Interviewer: What chemical problem does this site on the ACT domain-containing protein from Azospirillaceae pose?

Designer: A binder must pair with an arginine-rich strand edge while covering greasy patches on the neighbouring helix. Every structure and binding verdict here is computed, not measured.

Interviewer: The target sequence is: MTATVATTAPLNVSPVMLSVAADASPGLLSRLMGTLARLDIVPLHVYARRRADLPGEDMLEVDIQLPDTASAHSERVAALFRGVVGVHAVAGSV

The starting 86-residue minibinder is: SSSANFRFRVEREDGTLILTFENDDEGVSLEAMLKAFKEMKEALRDYLDNDDDDDDDDSDDKDLLRWFIEAFDNMTDEISDILDNS

Predicted complex (target, then binder):
């Protein structure tokens, strides 16, 4: 029952989570992680999912949990992610 | 190894691969993360090599796994470049 939970796939904590929907390019994930690395952010969680079993639905979905030490940067990170070529959407859930 | 604070999981479900990376320590450096990503790349290669039951070469699962290995290779290159420039 994960699709209906607003911010809370029962995380027990209200962590900063960013959800990225993007083109399924191996370089795309590198651009996201490079963005974090340039800000000296090491994420707590990265969940990367690629579905390739349907024609025309070749997408990458990445969920990233930021550490508390970077939580103030969450809007900046989201804005930077939206600027990455190939990113279609970025959603924050705190 | 020095990656004891990192956990990686690969989950396979109907042509979808889910790769998770978990880090319990908010004080971890970029160098430690880079090392963990290199270890994850090697673990994914070992997983692919050790799965002899996966001899169905037209499986989308193998293509997804190779895609993730390439993504980790790209990530380690990018992070290494950032560390070299800092």
């Amino acid at each position: 029952m994960t699709a209906t939970v607003a911010t809370t796939a029962p995380l027990n904590v209200s962590p900063v989570m960013l959800s990225v929907a993007a083109d399924a390019s191996p370089g795309l994930l590198s651009r996201l992680m490079g963005t974090l690395a340039r800000l000296d952010i090491v994420p707590l969680h990265v969940y990367a999912r690629r579905r390739a079993d349907l024609p025309g639905e070749d997408m990458l979905e990445v969920d990233i949990q930021l550490p508390d030490t970077a939580s103030a940067h969450s809007e900046r990170v989201a804005a930077l992610f939206r600027g990455v070529v190939g990113v279609h959407a970025v959603a924050g859930s705190v | 190894s020095s990656s004891a604070n990192f956990r990686f999981r690969v989950e396979r479900e109907d042509g979808t691969l889910i790769l998770t990376f978990e880090n319990d320590d908010e004080g971890v450096s970029l160098e430690a993360m880079l090392k963990a990503f290199k270890e994850m790349k090697e673990a994914l290669r070992d997983y692919l090599d050790n799965d002899d039951d996966d001899d169905d070469d037209d499986s989308d699962d193998k293509d997804l796994l190779r895609w993730f290995i390439e993504a980790f290779d790209n990530m380690t290159d990018e992070i290494s470049d950032i560390l070299d420039n800092s």

Do the binder swaps Thr20 to Phe, Glu22 to Asp, Trp67 to His and Asn74 to Lys leave affinity intact?

Designer: No, predicted affinity drops sharply, and no reliable complex emerges. Binder Trp67, on the second helix, originally lies against target Ala24, Ser25, Pro26, Arg50 and Leu60. Histidine may cover that patch poorly, but any of these swaps could be responsible.

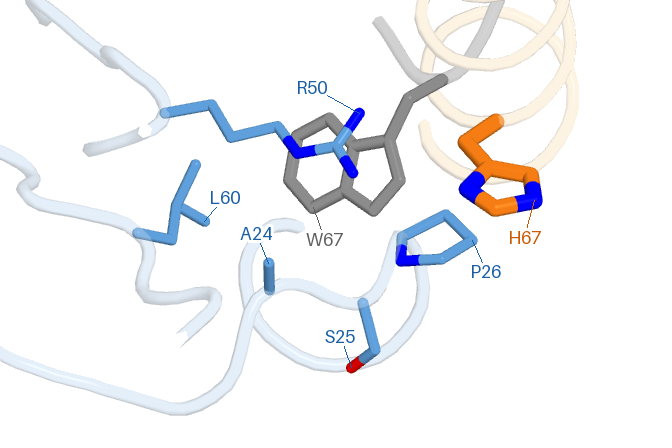
Trp67 to His near target Pro26, Arg50 and Leu60, with the old side chain gray, the new orange and target residues blue. The close-ups each come from a single predicted structure, whose polar contacts are dashed; the text follows the consensus of the predictions, so the two can differ.

Interviewer: Do Leu19 to Met, Ser29 to Trp, Ala71 to Phe and Met75 to Trp impair binding?

Designer: Yes, severely, by prediction, and the placement is again uncertain. Binder Ala71 normally meets target Pro26, and Met75 meets target Leu29, Ser30 and Met33. Large rings might crowd this helix face.

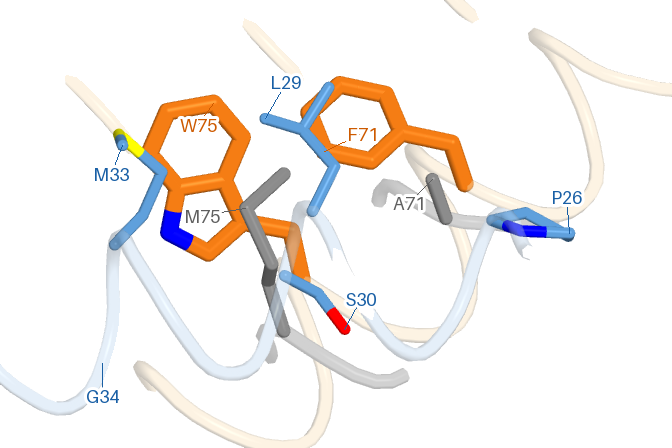
Met75 to Trp and Ala71 to Phe near target Pro26, Leu29 and Met33.

Interviewer: How do Leu64 to Ala and Trp67 to Asn affect recognition?

Designer: Predicted recognition suffers greatly. Binder Ala64 loses target Ala52, and Asn67 keeps only Pro26 of the tryptophan's partners, suggesting too little nonpolar surface remains.

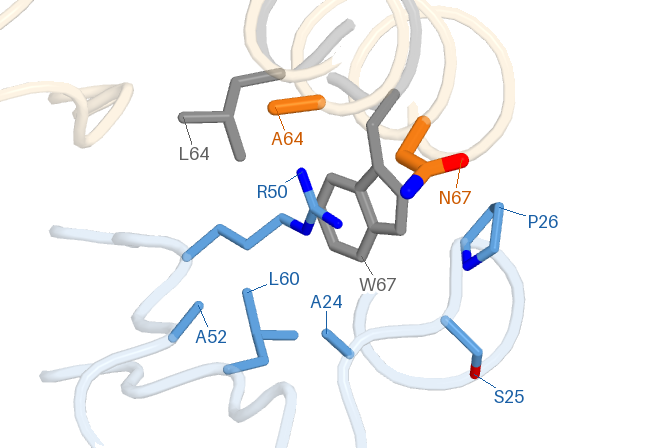
Trp67 to Asn and Leu64 to Ala near target Pro26, Arg50 and Ala52.

Interviewer: Is binding lower or higher after Ile18 to Arg and Ile82 to Tyr?

Designer: Lower, in the model. Binder Arg18 gains a hydrogen bond to target Tyr47 but brings positive charge beside Arg49, plausibly a cost. Binder Tyr82 keeps target Ala37 and Arg38 and loses Gly34.

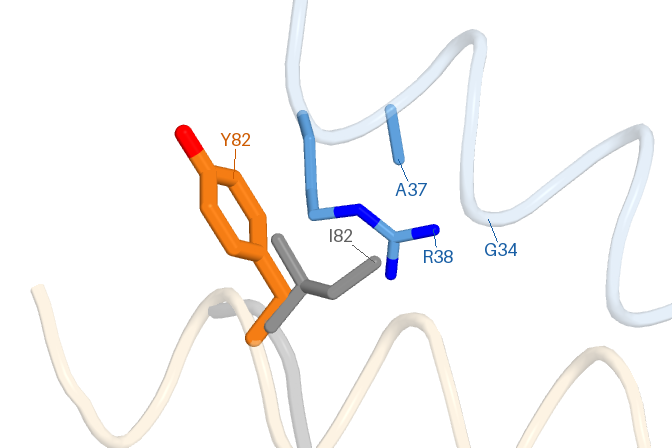
Ile82 to Tyr near target Gly34, Ala37 and Arg38.

Interviewer: How does binding shift, if at all, with Ala71 to Asn and Ile82 to Glu?

Designer: The prediction shifts downward. Binder Asn71 trades target Pro26 for Leu29 and a hydrogen bond to Gly27's backbone, while binder Glu70 and Asn74 lose contacts. Glu82 forms no salt bridge with target Arg38, so its charge may go unrewarded.

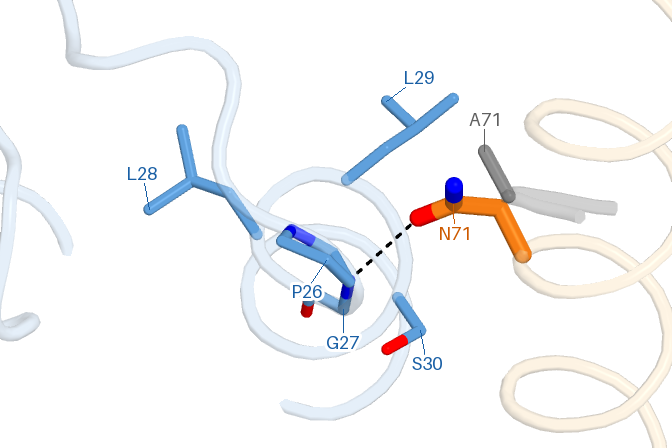
Ala71 to Asn near target Pro26, Gly27 and Leu29.

Interviewer: Do Phe21 to Ile and Trp67 to Phe weaken or strengthen the grip?

Designer: They strengthen the predicted grip, and this becomes the incumbent, the design later swaps build on. Binder Ile21 preserves strand pairing with target Val46. Phe67 covers the same patch as tryptophan without its hydrogen bond to target Ala24, which therefore seems dispensable. The contacts don't explain the gain itself.

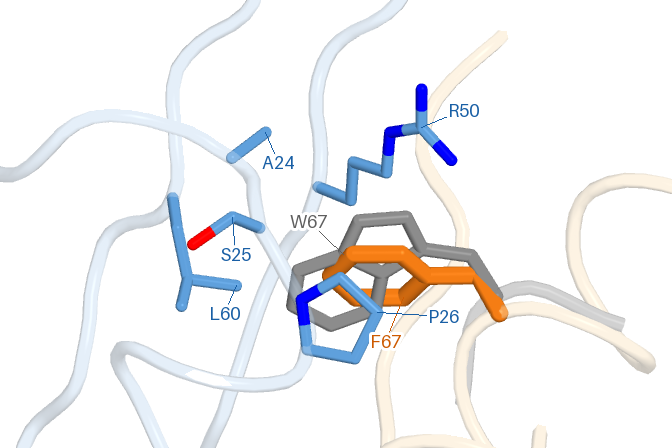
Trp67 to Phe near target Ala24, Pro26, Arg50 and Leu60.

Interviewer: Does Thr16 to Asp leave affinity intact?

Designer: Predicted affinity actually increases, and this lone swap joins the incumbent. On the binder's pairing strand, threonine merely rests against target Arg49. Aspartate forms a salt bridge with it, touches Arg50 and Arg51, and hydrogen-bonds to Ala52's backbone. Binder Glu13 also gains a bridge to Arg49. Matching this positive stretch apparently outweighs repulsion from target Asp53.

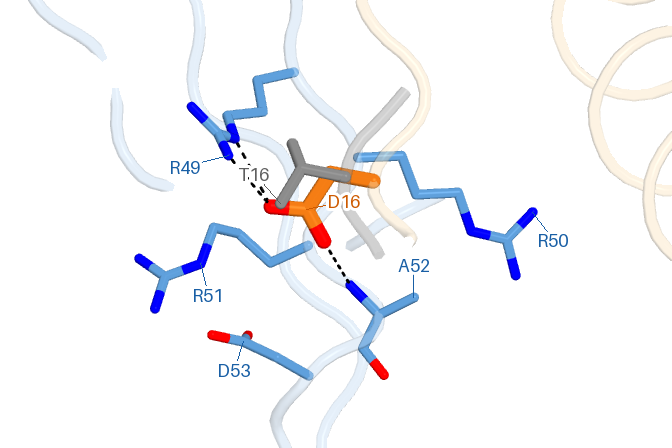
Thr16 to Asp near target Arg49, Arg51 and Asp53.

Interviewer: Do Phe6 to Leu and Leu17 to Ala impair binding?

Designer: No, modelled binding is about the same, so the incumbent stays. Binder Phe6 only grazes target Val42, and position 17 pairs with target Arg50 through its backbone, which alanine also supplies.

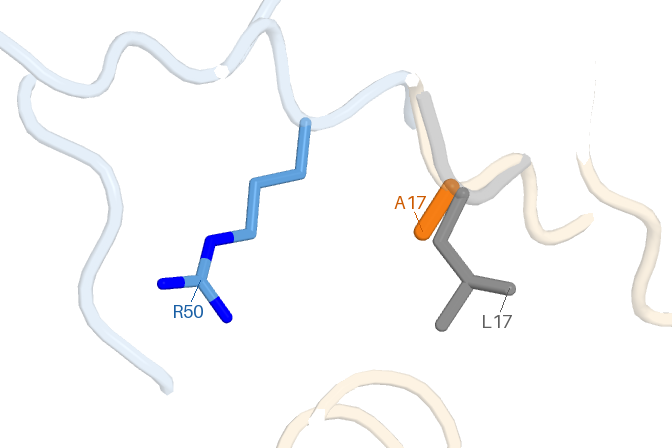
Leu17 to Ala beside target Arg50.

Interviewer: What do Glu70 to Arg and Glu78 to Lys do to recognition?

Designer: It looks essentially the same in the prediction. Binder Arg70 still touches target Pro26, while Lys78 replaces a salt bridge to target Arg38 with like charges side by side. That bridge may contribute little. Neither swap is kept.

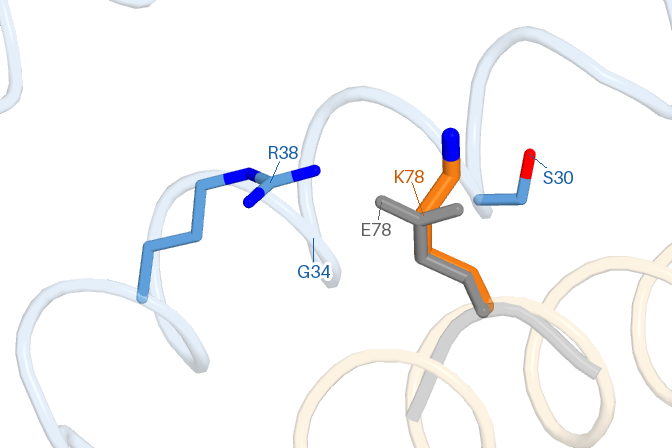
Glu78 to Lys near target Gly34 and Arg38.

Interviewer: Is binding lower or higher after Glu13 to Val and Glu26 to Pro?

Designer: Neither, by prediction, so the incumbent stands. Binder Val13 gives up the bridge to target Arg49. In the binder's loop, Pro26 loses a hydrogen bond to target Asp68's backbone but also removes a like-charge pairing with it, so the effects may cancel.

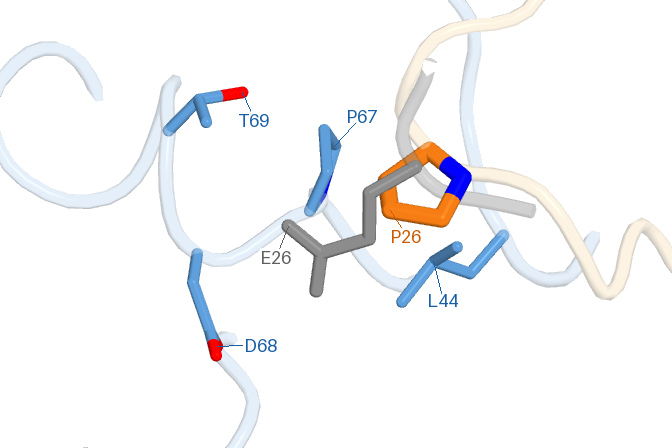
Glu26 to Pro near target Leu44, Pro67 and Asp68.

Interviewer: How does binding shift with Glu13 to Ser, Ile21 to Tyr, Leu30 to Phe and Ile82 to Phe?

Designer: Far downward, as computed. On the binder's first helix, Phe30 reaches beyond target Ala37 to Asp40, Ile41 and Val42, yet binder Met33 loses target Met33. Ser13 loses target Arg49, while Tyr21 still pairs with Val46. The added rings may disturb the fit together.

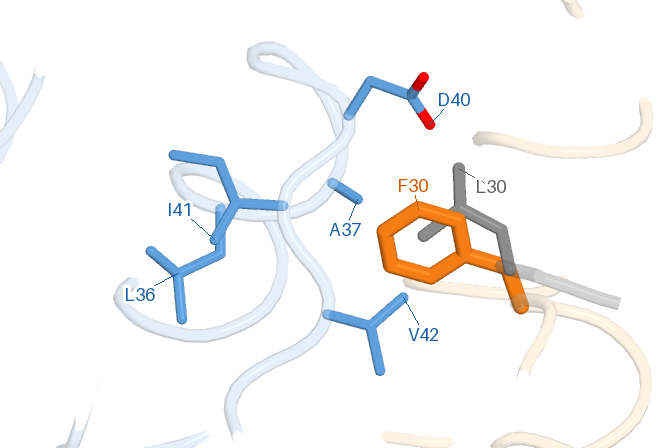
Leu30 to Phe near target Ala37, Asp40 and Val42.

Interviewer: Do Ile18 to Met, Glu22 to Asn, Met33 to Trp and Phe68 to Ile weaken or strengthen the grip?

Designer: They greatly weaken the predicted grip. Binder Trp33 adds target Ala37 and Pro43, and Asn22 hydrogen-bonds to His45. However, binder Ile68 lets go of target Leu29, Phe37 loses target Met33, and Glu13's bridge breaks. The local gains seem to come with disruption elsewhere.

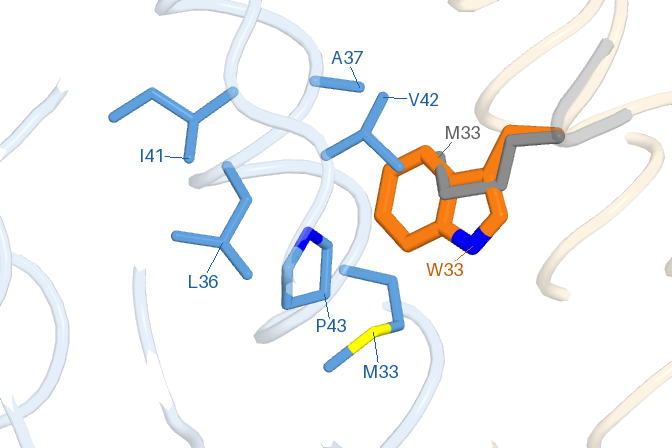
Met33 to Trp near target Met33, Ala37, Val42 and Pro43.

Interviewer: Do Glu22 to Gly, Leu64 to Trp, Glu70 to His and Ile82 to Leu leave affinity intact?

Designer: Yes, predicted affinity holds, and the incumbent remains. Binder Gly22 hardly reaches target His45, Trp64 leaves Arg50, and His70 keeps Pro26. Leu82 loses target Gly34, just as tyrosine, glutamate and phenylalanine do, so that loss alone probably doesn't explain the earlier declines.

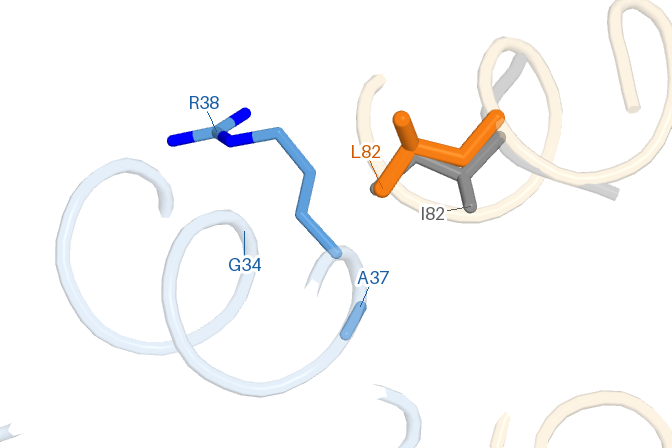
Ile82 to Leu near target Gly34, Ala37 and Arg38.

Interviewer: Do Phe6 to Arg and Leu64 to Glu impair binding?

Designer: Yes, heavily, in the model. Neither new side chain holds a target contact, and binder Glu13's bridge to target Arg49 disappears. Both positions shed their contacts harmlessly in other steps, so I suspect these charges unsettle the binder's own packing.

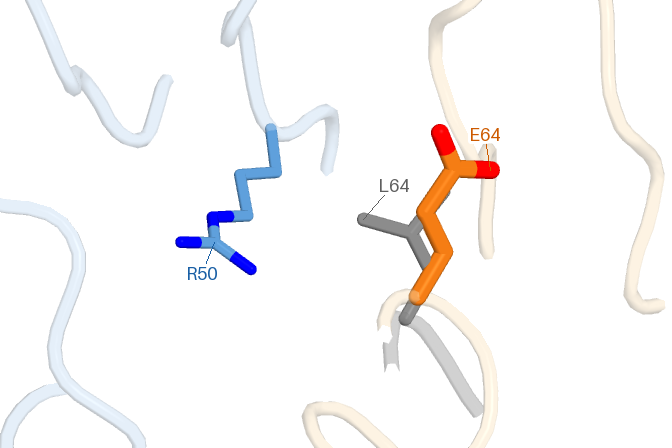
Leu64 to Glu near target Arg50.

Interviewer: What do Phe6 to Ile, Glu26 to Ala, Met33 to Lys and Phe68 to Arg mean for recognition?

Designer: Predicted recognition suffers badly, with no trustworthy arrangement to inspect. In the incumbent, binder Met33 touches target Met33 and Val42, and Phe68 touches Leu29. Placing charges against those greasy partners is a plausible cause, though untested alone.

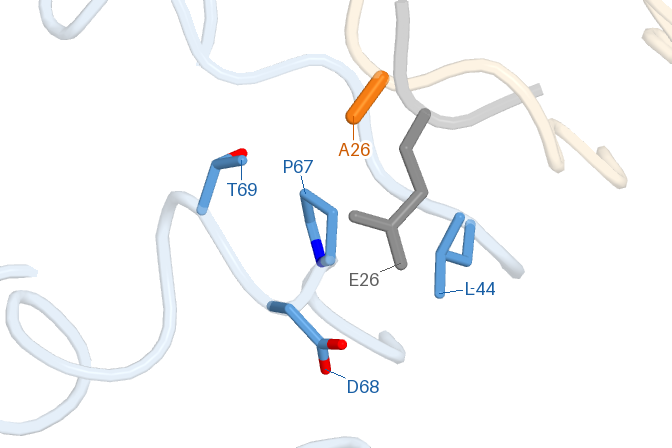
Glu26 to Ala near target Leu44, Pro67 and Asp68.

Interviewer: Is binding lower or higher after Ile18 to Val, Val28 to Ala, Ala71 to Ser and Asn74 to Phe?

Designer: Higher, by prediction, making this the incumbent. Binder Val18 keeps target Tyr47 and Arg49, Ala28 keeps Val42, and Ser71 eases away from Pro26 and Leu29. Phe74 newly covers target Pro26 and Gly27 while retaining the backbone hydrogen bond to Ser30. Binder Glu13 trades its bridge for a hydrogen bond to target Tyr47. The new ring may help, but no swap can claim sole credit.

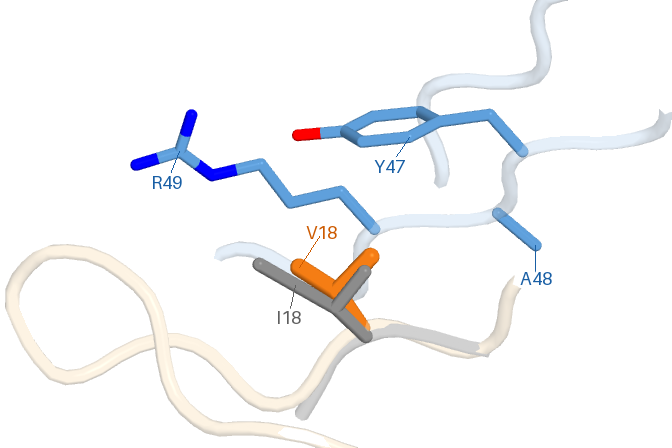
Ile18 to Val near target Tyr47 and Arg49.

Interviewer: Which design is best overall?

Designer: That one, with a confidently modelled interface and far better predicted binding than the start. It carries Asp16, Val18, Ile21, Ala28, Phe67, Ser71 and Phe74, and reads: SSSANFRFRVEREDGDLVLTIENDDEGASLEAMLKAFKEMKEALRDYLDNDDDDDDDDSDDKDLLRFFIESFDFMTDEISDILDNS

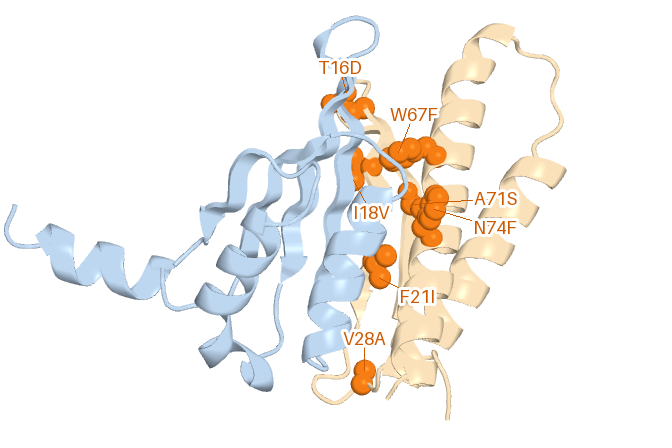
The final complex, with the target pale blue, the binder pale orange and side chains that differ from the start as orange spheres.

Interviewer: So what does this target want from a binder?

Designer: The predictions favor a strand pairing through binder positions 17, 19, 21 and 23 with target Arg50, Ala48, Val46 and Leu44. They favor aspartate at binder 16, facing target Arg49 and Arg51, the only gain traced to a single swap. Among the binder's other positions, they favor phenylalanine at 67 and, less certainly, 74 around target Pro26, a small residue at 71, and moderate nonpolar side chains at 18, 21, 30, 33, 75 and 82. The salt bridges from binder 13 and 78 look optional.

The cautions come from combined swaps, so they are tentative. Avoid polar residues at binder 67, charges at 6, 33, 64 and 68, positive charge at 18, and bulky rings at 30, 33, 71, 75 and 82.